Nanobody variants against the predicted N-acetyltransferase YhbS

The target is YhbS from Actinomycetes: MHASLTIRPCLPADAEYVVALKERTMRPDLERLGRWHAERSRTRVLAAFSIEHTRIIELDGEPVGSVSLRPTDEAWWLELFYLEPSTQGRGVGSAVLERLLAETDATGATVRLDVLQGSRARSLYERHGFVFDSEDEIDVFLVRRPAA

The starting nanobody, numbered sequentially like the target, is: EVQLVESGGGLVQPGGSLTLSCAASGFTIRYSSMAWYRQAPGKKRELVAGITSEGNALYMDSVKGRFTISRDNAKNSVYLQMNSLRAEDTAVYYCATYGVLGPGLRPLGEYNYLWGQGTLVTVSS

The predicted pose of the binder on its target:
């Protein structure tokens, strides 16, 4: 699975990669919800992109995903967690999530995220200890307390 | 109640300067992304500048080098310094935020921006 799975710090140039990655991964769900708009999607990623807290997921040196893990006073926020469609279903998402949650558990931190209504990603998070917190018509908010 | 209130708009001559302010109340901007948008008459609202919670700025090409976005988390405010103003900069300017709003508040998702009421900037030739 992971002879060469790497999670590296992002560079400023990676922002455009994440924009394109969001389109490839989130567009089907956003279209289903009636919310896909390419220019809006791009500007939101670029305006919110955190160089400090975003990492690029690589297999054998090739970018296959992104993830952002941003601390706040109350919790760490897991954001921009996207995997190339060709990489999905191969255990990469679980492997990355396990590494990230080990980091947050070591600090005693709670992790929060949102996932689109009807997204298949929800079950991945729930298998890793995330539970329902709240929702609206577009997003489901999940929370995970640190492991002892 | 959460809100954003813009101020600092007005009439200015070409080449002049203005500073716009956006004060947030009912939530903290410390962990959220902040942005300035503008809407000229008959046009769609467009992004002008954004700033991450860490202070990293993004600008539209048409304003790069002339406008500077900044944040002051202690004053719970975001600013837009506008220099070398042109007639094409005439618009209503809106402050916006999304993301984490702080303790006890549900975060704003990608499609639930909080918007201010806007402040008018007129650059008269």
């Amino acid at each position: 699975m992971h002879a060469s799975l790497t999670i590296r710090p992002c560079l400023p140039a990676d922002a455009e990669y994440v924009v394109a990655l969001k389109e490839r991964t989130m567009r089907p769900d956003l279209e289903r919800l009636g919310r896909w708009h390419a220019e809006r999607s791009r500007t939101r990623v670029l305006a919110a992109f955190s160089i400090e807290h975003t990492r690029i997921i690589e297999l054998d040196g090739e970018p296959v995903g992104s993830v952002s893990l941003r601390p706040t006073d109350e919790a760490w926020w897991l954001e921009l967690f996207y995997l190339e469609p060709s990489t999905q279903g191969r255990g990469v998402g679980s492997a990355v999530l396990e590494r990230l949650l080990a980091e947050t558990d070591a600090t005693g931190a709670t992790v929060r995220l949102d996932v689109l209504q009807g997204s298949r990603a929800r079950s991945l998070y729930e298998r890793h200890g995330f539970v329902f917190d709240s929702e609206d018509e577009i997003d489901v908010f999940l929370v995970r307390r640190p492991a002892a | 109640e959460v809100q954003l209130v813009e101020s600092g708009g007005g009439l200015v001559q070409p080449g002049g300067s203005l500073t716009l302010s956006c004060a947030a109340s009912g939530f903290t901007i410390r962990y959220s992304s902040m942005a300035w948008y503008r809407q000229a008459p008959g046009k769609k609202r467009e992004l002008v500048a954004g700033i991450t919670s860490e202070g990293n700025a993004l600008y539209m090409d048409s304003v790069k080098g002339r406008f500077t976005i900044s944040r002051d988390n202690a004053k719970n405010s975001v600013y837009l310094q506008m220099n070398s103003l042109r007639a094409e900069d005439t618009a209503v300017y809106y402050c916006a935020t999304y993301g984490v709003l702080g303790p006890g508040l549900r975060p704003l998702g990608e499609y639930n921006y909080l918007w201010g009421q806007g402040t008018l900037v007129t650059v008269s030739s």

All structures and outcomes here are computed rather than measured, and real binding may differ.

1. How does Y98L fare against the starting design? It is predicted to fare worse. In the binder's CDR3 loop, Y98 only grazes the target's helical R44, A47 and A48. The leucine variant cannot be placed reliably, and such light contacts do not explain the loss.

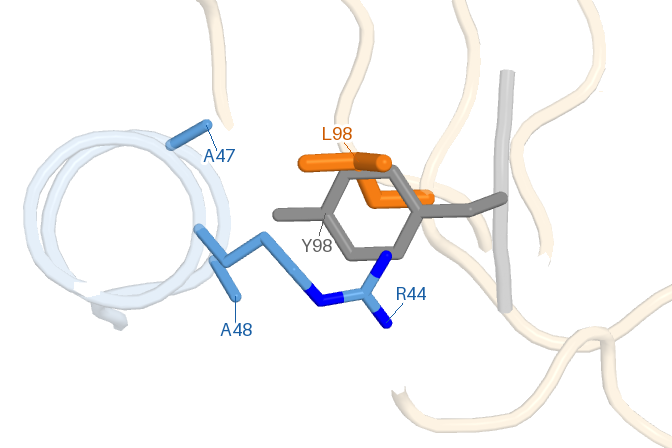
Y98L beside target R44, A47 and A48, with the old side chain gray, the new one orange and target residues blue. Throughout, dashed lines are the polar contacts of just the one model drawn; the text goes by what most predictions agree on, which may be fewer bonds.

2. Does E54T strengthen or weaken the complex? It is expected to weaken it. In CDR2, E54 hydrogen-bonds to target S50 and H53, despite the like charge of target E52 nearby. Threonine may be too short to reach those partners, though the variant has no dependable pose to check.

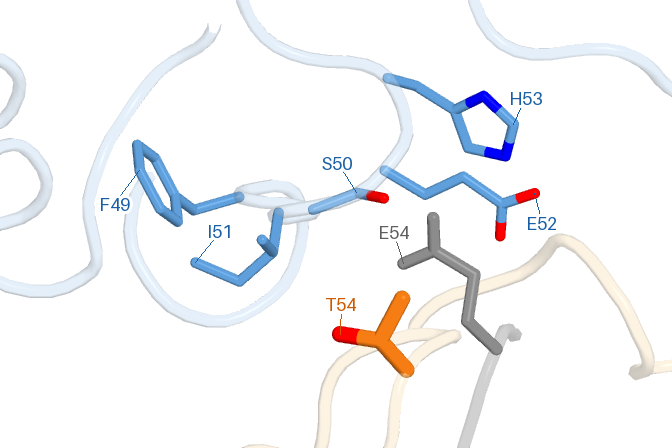
E54T beside target S50, E52 and H53.

3. Is Y98L/G104N a gain or a loss for binding? A predicted loss. This round repeats the leucine and also replaces CDR3's G104, which just brushes target E74. The variant's placement is uncertain, and we learn only that asparagine does not rescue Y98L.

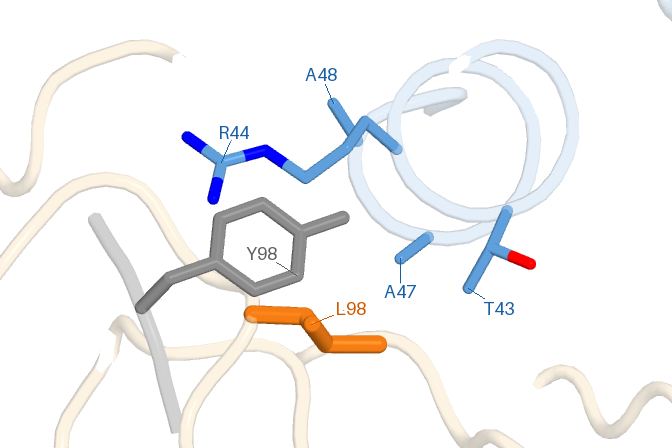
Y98L beside target T43, R44, A47 and A48.

4. If P107W/E110Q were the only difference from the incumbent, would binding stay the same? No, it is predicted to decrease. In CDR3, P107 rests against the target's strand residues W77 and F141, while E110 forms a salt bridge with target K22. Added bulk or lost charge could be responsible, but no trustworthy pose emerges.

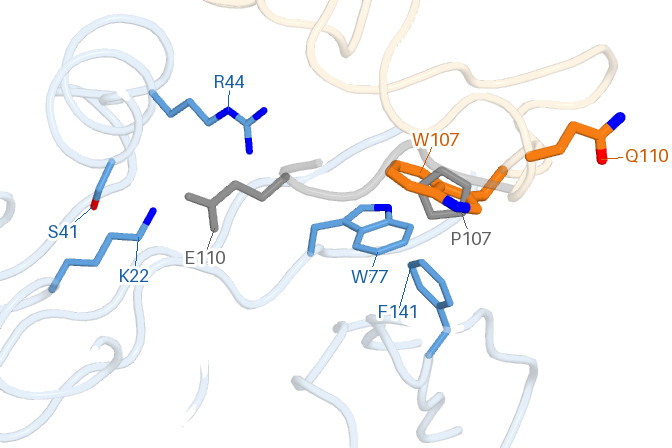
P107W/E110Q laid onto the earlier design's pose, near target K22, R44, W77 and F141.

5. Is binding preserved, improved or reduced by L58F? Greatly improved, in the prediction. Both side chains at this CDR2 position lie against the target's helical L46 and A47, and the broader ring plausibly covers that nonpolar patch better. Elsewhere, binder E54 gains a hydrogen bond to the backbone of target I51, while binder Y113 stops packing against target R44. L58F is carried forward.

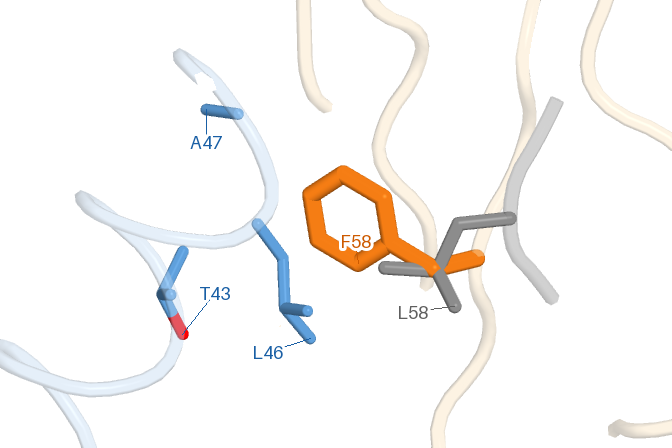
L58F beside target T43, L46 and A47.

6. So if we introduce S53G/Y111G, does binding go down? Yes, predicted binding drops sharply. CDR2's S53 gives up only a faint contact with target R70. CDR3's Y111 lies against target L30, R35 and R40, whereas glycine offers just a backbone hydrogen bond to target D139. The binder shifts, and its Y31 loses contacts with target R70, T72 and D73. The missing ring is a likely cause, though it is not tested alone.

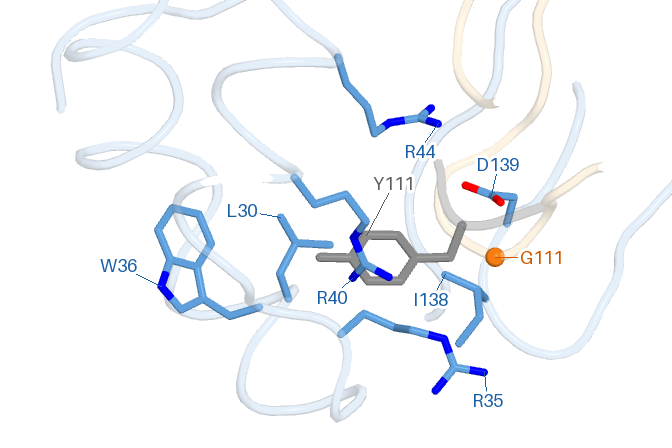
Y111G beside target L30, R35, R40 and D139.

7. How does F58W/E110L compare with the incumbent? It is predicted to fare far worse. Tryptophan may be too large for F58's place against target L46 and A47, and leucine cannot reproduce E110's salt bridge to target K22. Either could matter, and the variant has no reliable pose.

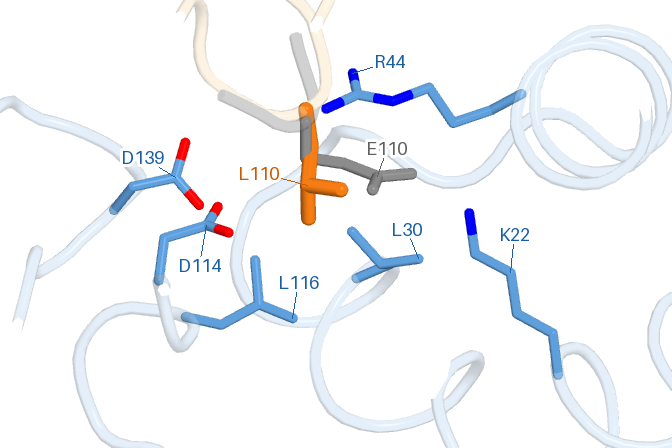
E110L beside target K22, R44, L116 and D139.

8. Does V100H/P103L strengthen or weaken the complex? Neither, as modelled, so the incumbent stays. In CDR3, H100 keeps valine's packing against target T72 and W77 and adds a hydrogen bond to target E79. L103 trades proline's contact with target E74 for a backbone hydrogen bond to target D73. Hydrogen bonds lost by binder Y31 and N112 may offset these additions.

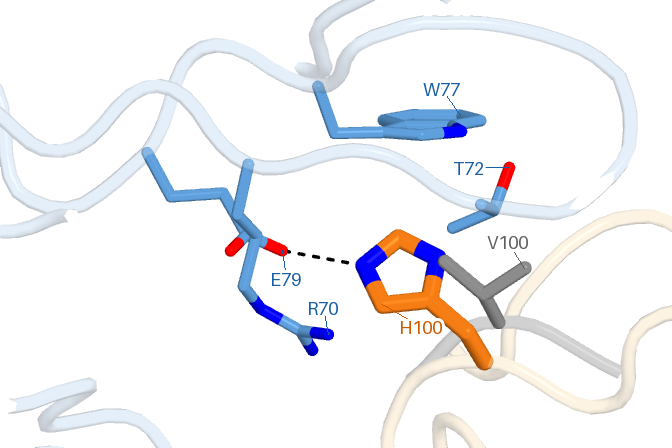
V100H beside target T72, W77 and E79.

9. Would you call S33G/P103S a gain or a loss? A predicted gain, and both replacements are kept. In CDR1, S33 packs against target A47 and hydrogen-bonds to its backbone, while glycine scarcely reaches it. Binder position 103 exchanges packing against target E74 for a backbone hydrogen bond to target D73, perhaps because serine has the backbone NH that proline lacks. Yet L103 bonds to D73 too in round 8, without net benefit, so that contact is an incomplete explanation.

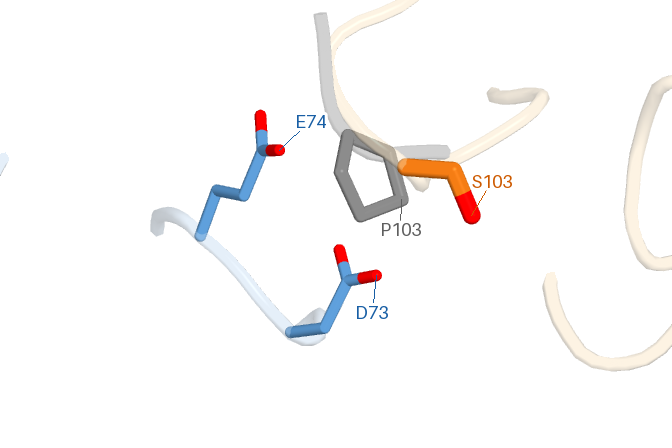
P103S beside target D73 and E74.

10. With G33V as the only change, would binding remain the same? No, it is expected to fall steeply. Binder G33 sits at the edge of contact with target A47, and the valine variant cannot be positioned with confidence. Since serine also fits here, valine's branched shape may be what crowds the site.

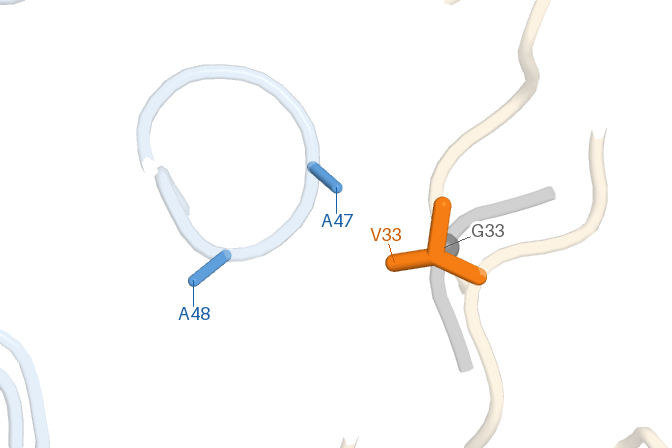
G33V beside target A47 and A48.

11. Does T52Y/P107M preserve, improve or reduce binding? It greatly reduces predicted binding. CDR2's T52 meets target A47, and binder P107 meets target W77 and F141. Tyrosine may crowd the helix, or losing proline may loosen CDR3, but there is no credible pose to distinguish these ideas.

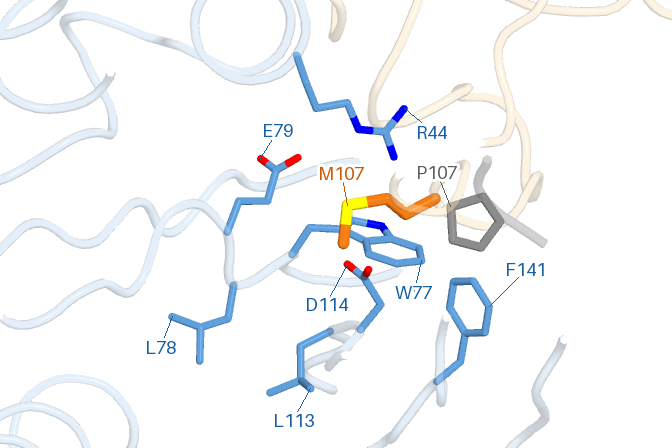
P107M beside target W77, E79 and F141.

12. If we introduce Y98L/R106K, does binding go down? No, it is predicted to go up, making this the new incumbent. Binder Y98 by now packs against target R44 and A47, and leucine keeps only R44. In CDR3, K106 gives up arginine's salt bridge to target D136 and its contact with target F141. Gains appear elsewhere, as binder S103 adds a hydrogen bond to target D73 and binder Y113 settles against target R44. Given round 1, Y98L's effect may depend on the surrounding sequence, or R106K may outweigh it.

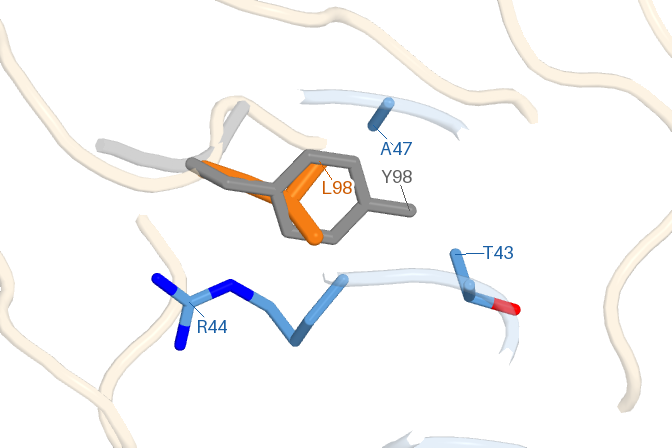
Y98L beside target T43, R44 and A47.

13. How does S103H fare against the incumbent? About equally in the prediction, so serine stays. Histidine loses the side-chain hydrogen bond to target D73 but keeps the backbone one, and binder K106 picks up target F141. The serine hydroxyl seems dispensable.

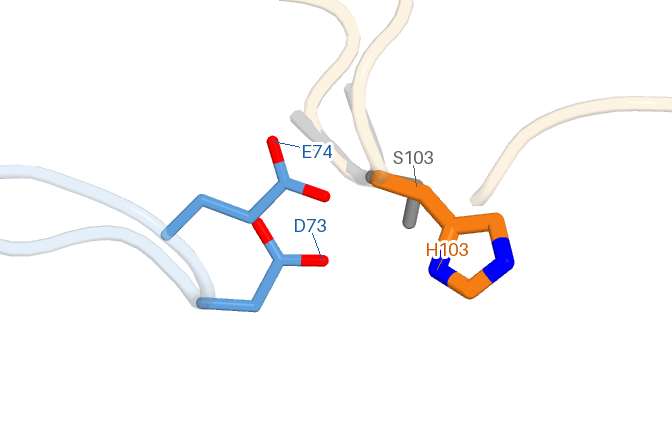
S103H beside target D73 and E74.

14. Does L98P strengthen or weaken the complex? It weakens the modelled complex. Proline packs against target R44 as leucine does, and binder Y111 and N112 even gain backbone hydrogen bonds to that arginine. The contacts leave the loss unexplained, though proline may strain the base of CDR3.

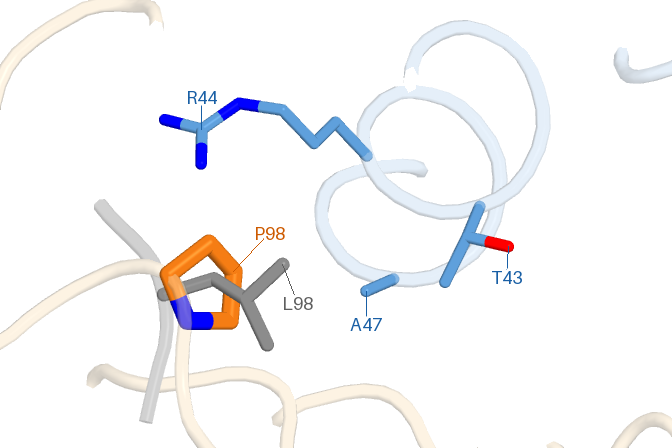
L98P beside target T43, R44 and A47.

15. Is E54G/V100P a gain or a loss? A large predicted loss. Glycine forfeits E54's hydrogen bonds to a target loop, at S50 and the backbone of I51 and E52. Binder P100 keeps valine's contact with target W77 and adds target R70. Together with round 2, this points toward the missing glutamate, although proline may contribute.

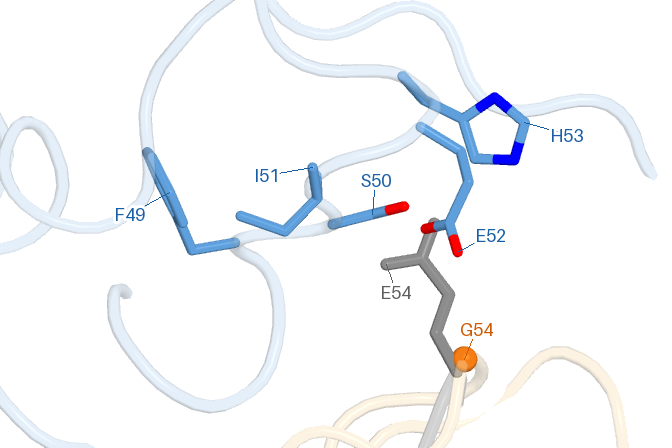
E54G beside target S50, I51 and E52.

16. Would binding remain the same with F58V/Y111K? No, it is predicted to decrease greatly. Binder F58 spans target T43, L46 and A47, none of which valine holds steadily. Binder K111 gives up tyrosine's packing against target R35 and R40 and turns to the target's acidic D136 and E137. Its new salt bridge with E137 apparently cannot make up for removing both rings.

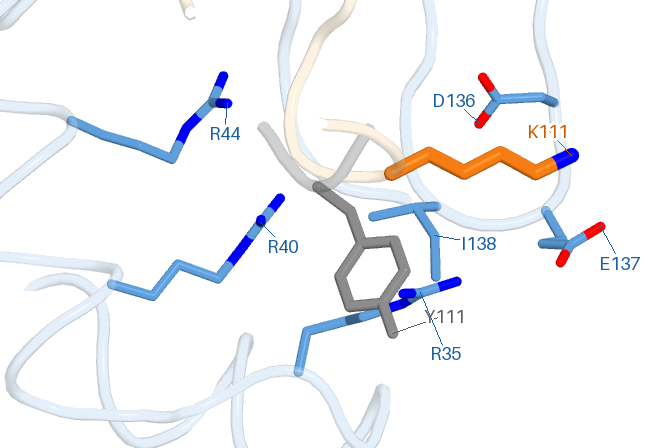
Y111K beside target R35, R40, D136 and E137.

17. Is binding preserved, improved or reduced following S53N/F58T? Much reduced, as computed. Binder S53 only skims target A47 and R70, whereas F58 covers the helix. The variant's pose is uncertain, but a small, polar threonine is probably a poor substitute for the ring. Asparagine's share is unknown.

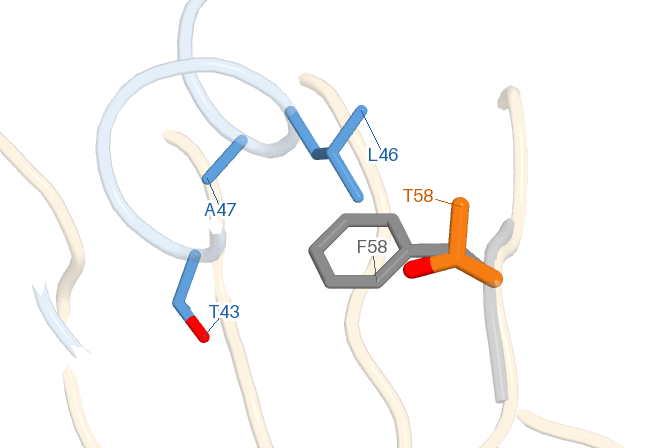
F58T laid onto the earlier design's pose, near target T43, L46 and A47.

18. So does binding go down with S103K? No, it is expected to hold steady, and the incumbent stays. Lysine loses both hydrogen bonds to target D73 and hardly reaches target E74, while binder K106 gains contact with target F141. A positive charge near acidic residues does not guarantee a salt bridge.

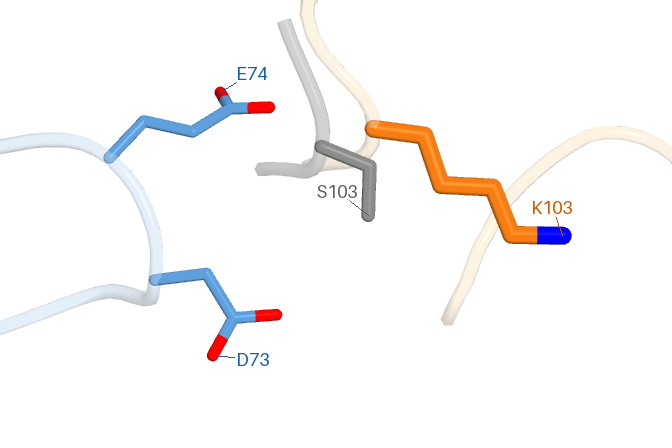
S103K beside target D73 and E74.

The best design comes from round 12, carries S33G/L58F/Y98L/P103S/R106K and is predicted to bind far better than the start: EVQLVESGGGLVQPGGSLTLSCAASGFTIRYSGMAWYRQAPGKKRELVAGITSEGNAFYMDSVKGRFTISRDNAKNSVYLQMNSLRAEDTAVYYCATLGVLGSGLKPLGEYNYLWGQGTLVTVSS

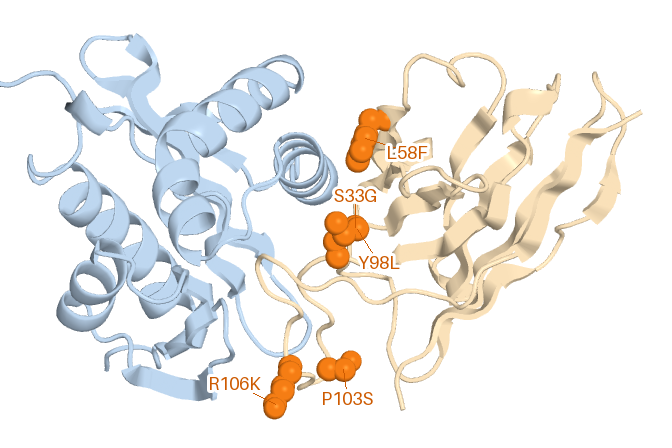
The final complex, with the target pale blue, the binder pale orange and side chains that differ from the start as orange spheres.

What, then, does this target want? The predictions favor phenylalanine at binder position 58, against the target helix bearing T43, L46 and A47; L58F is the only replacement shown to help on its own. They also favor a small residue at binder position 33 and glutamate at 54, which hydrogen-bonds to the target loop from S50 to E52.

In CDR3, they favor keeping P107 against target W77 and F141, an acidic E110 paired with target K22, and an aromatic Y111 against target R35 and R40, although the evidence for each comes from paired replacements. Binder position 103 accepts serine, histidine or lysine, while L98 and K106 are supported only together.

The predictions argue against valine at binder position 33, proline at 98 and shorter side chains at 54. Less directly, they disfavor bulk at 52, and either small residues or tryptophan at 58. An added hydrogen bond or salt bridge is not enough to expect a better design, especially when aromatic packing is lost along the way.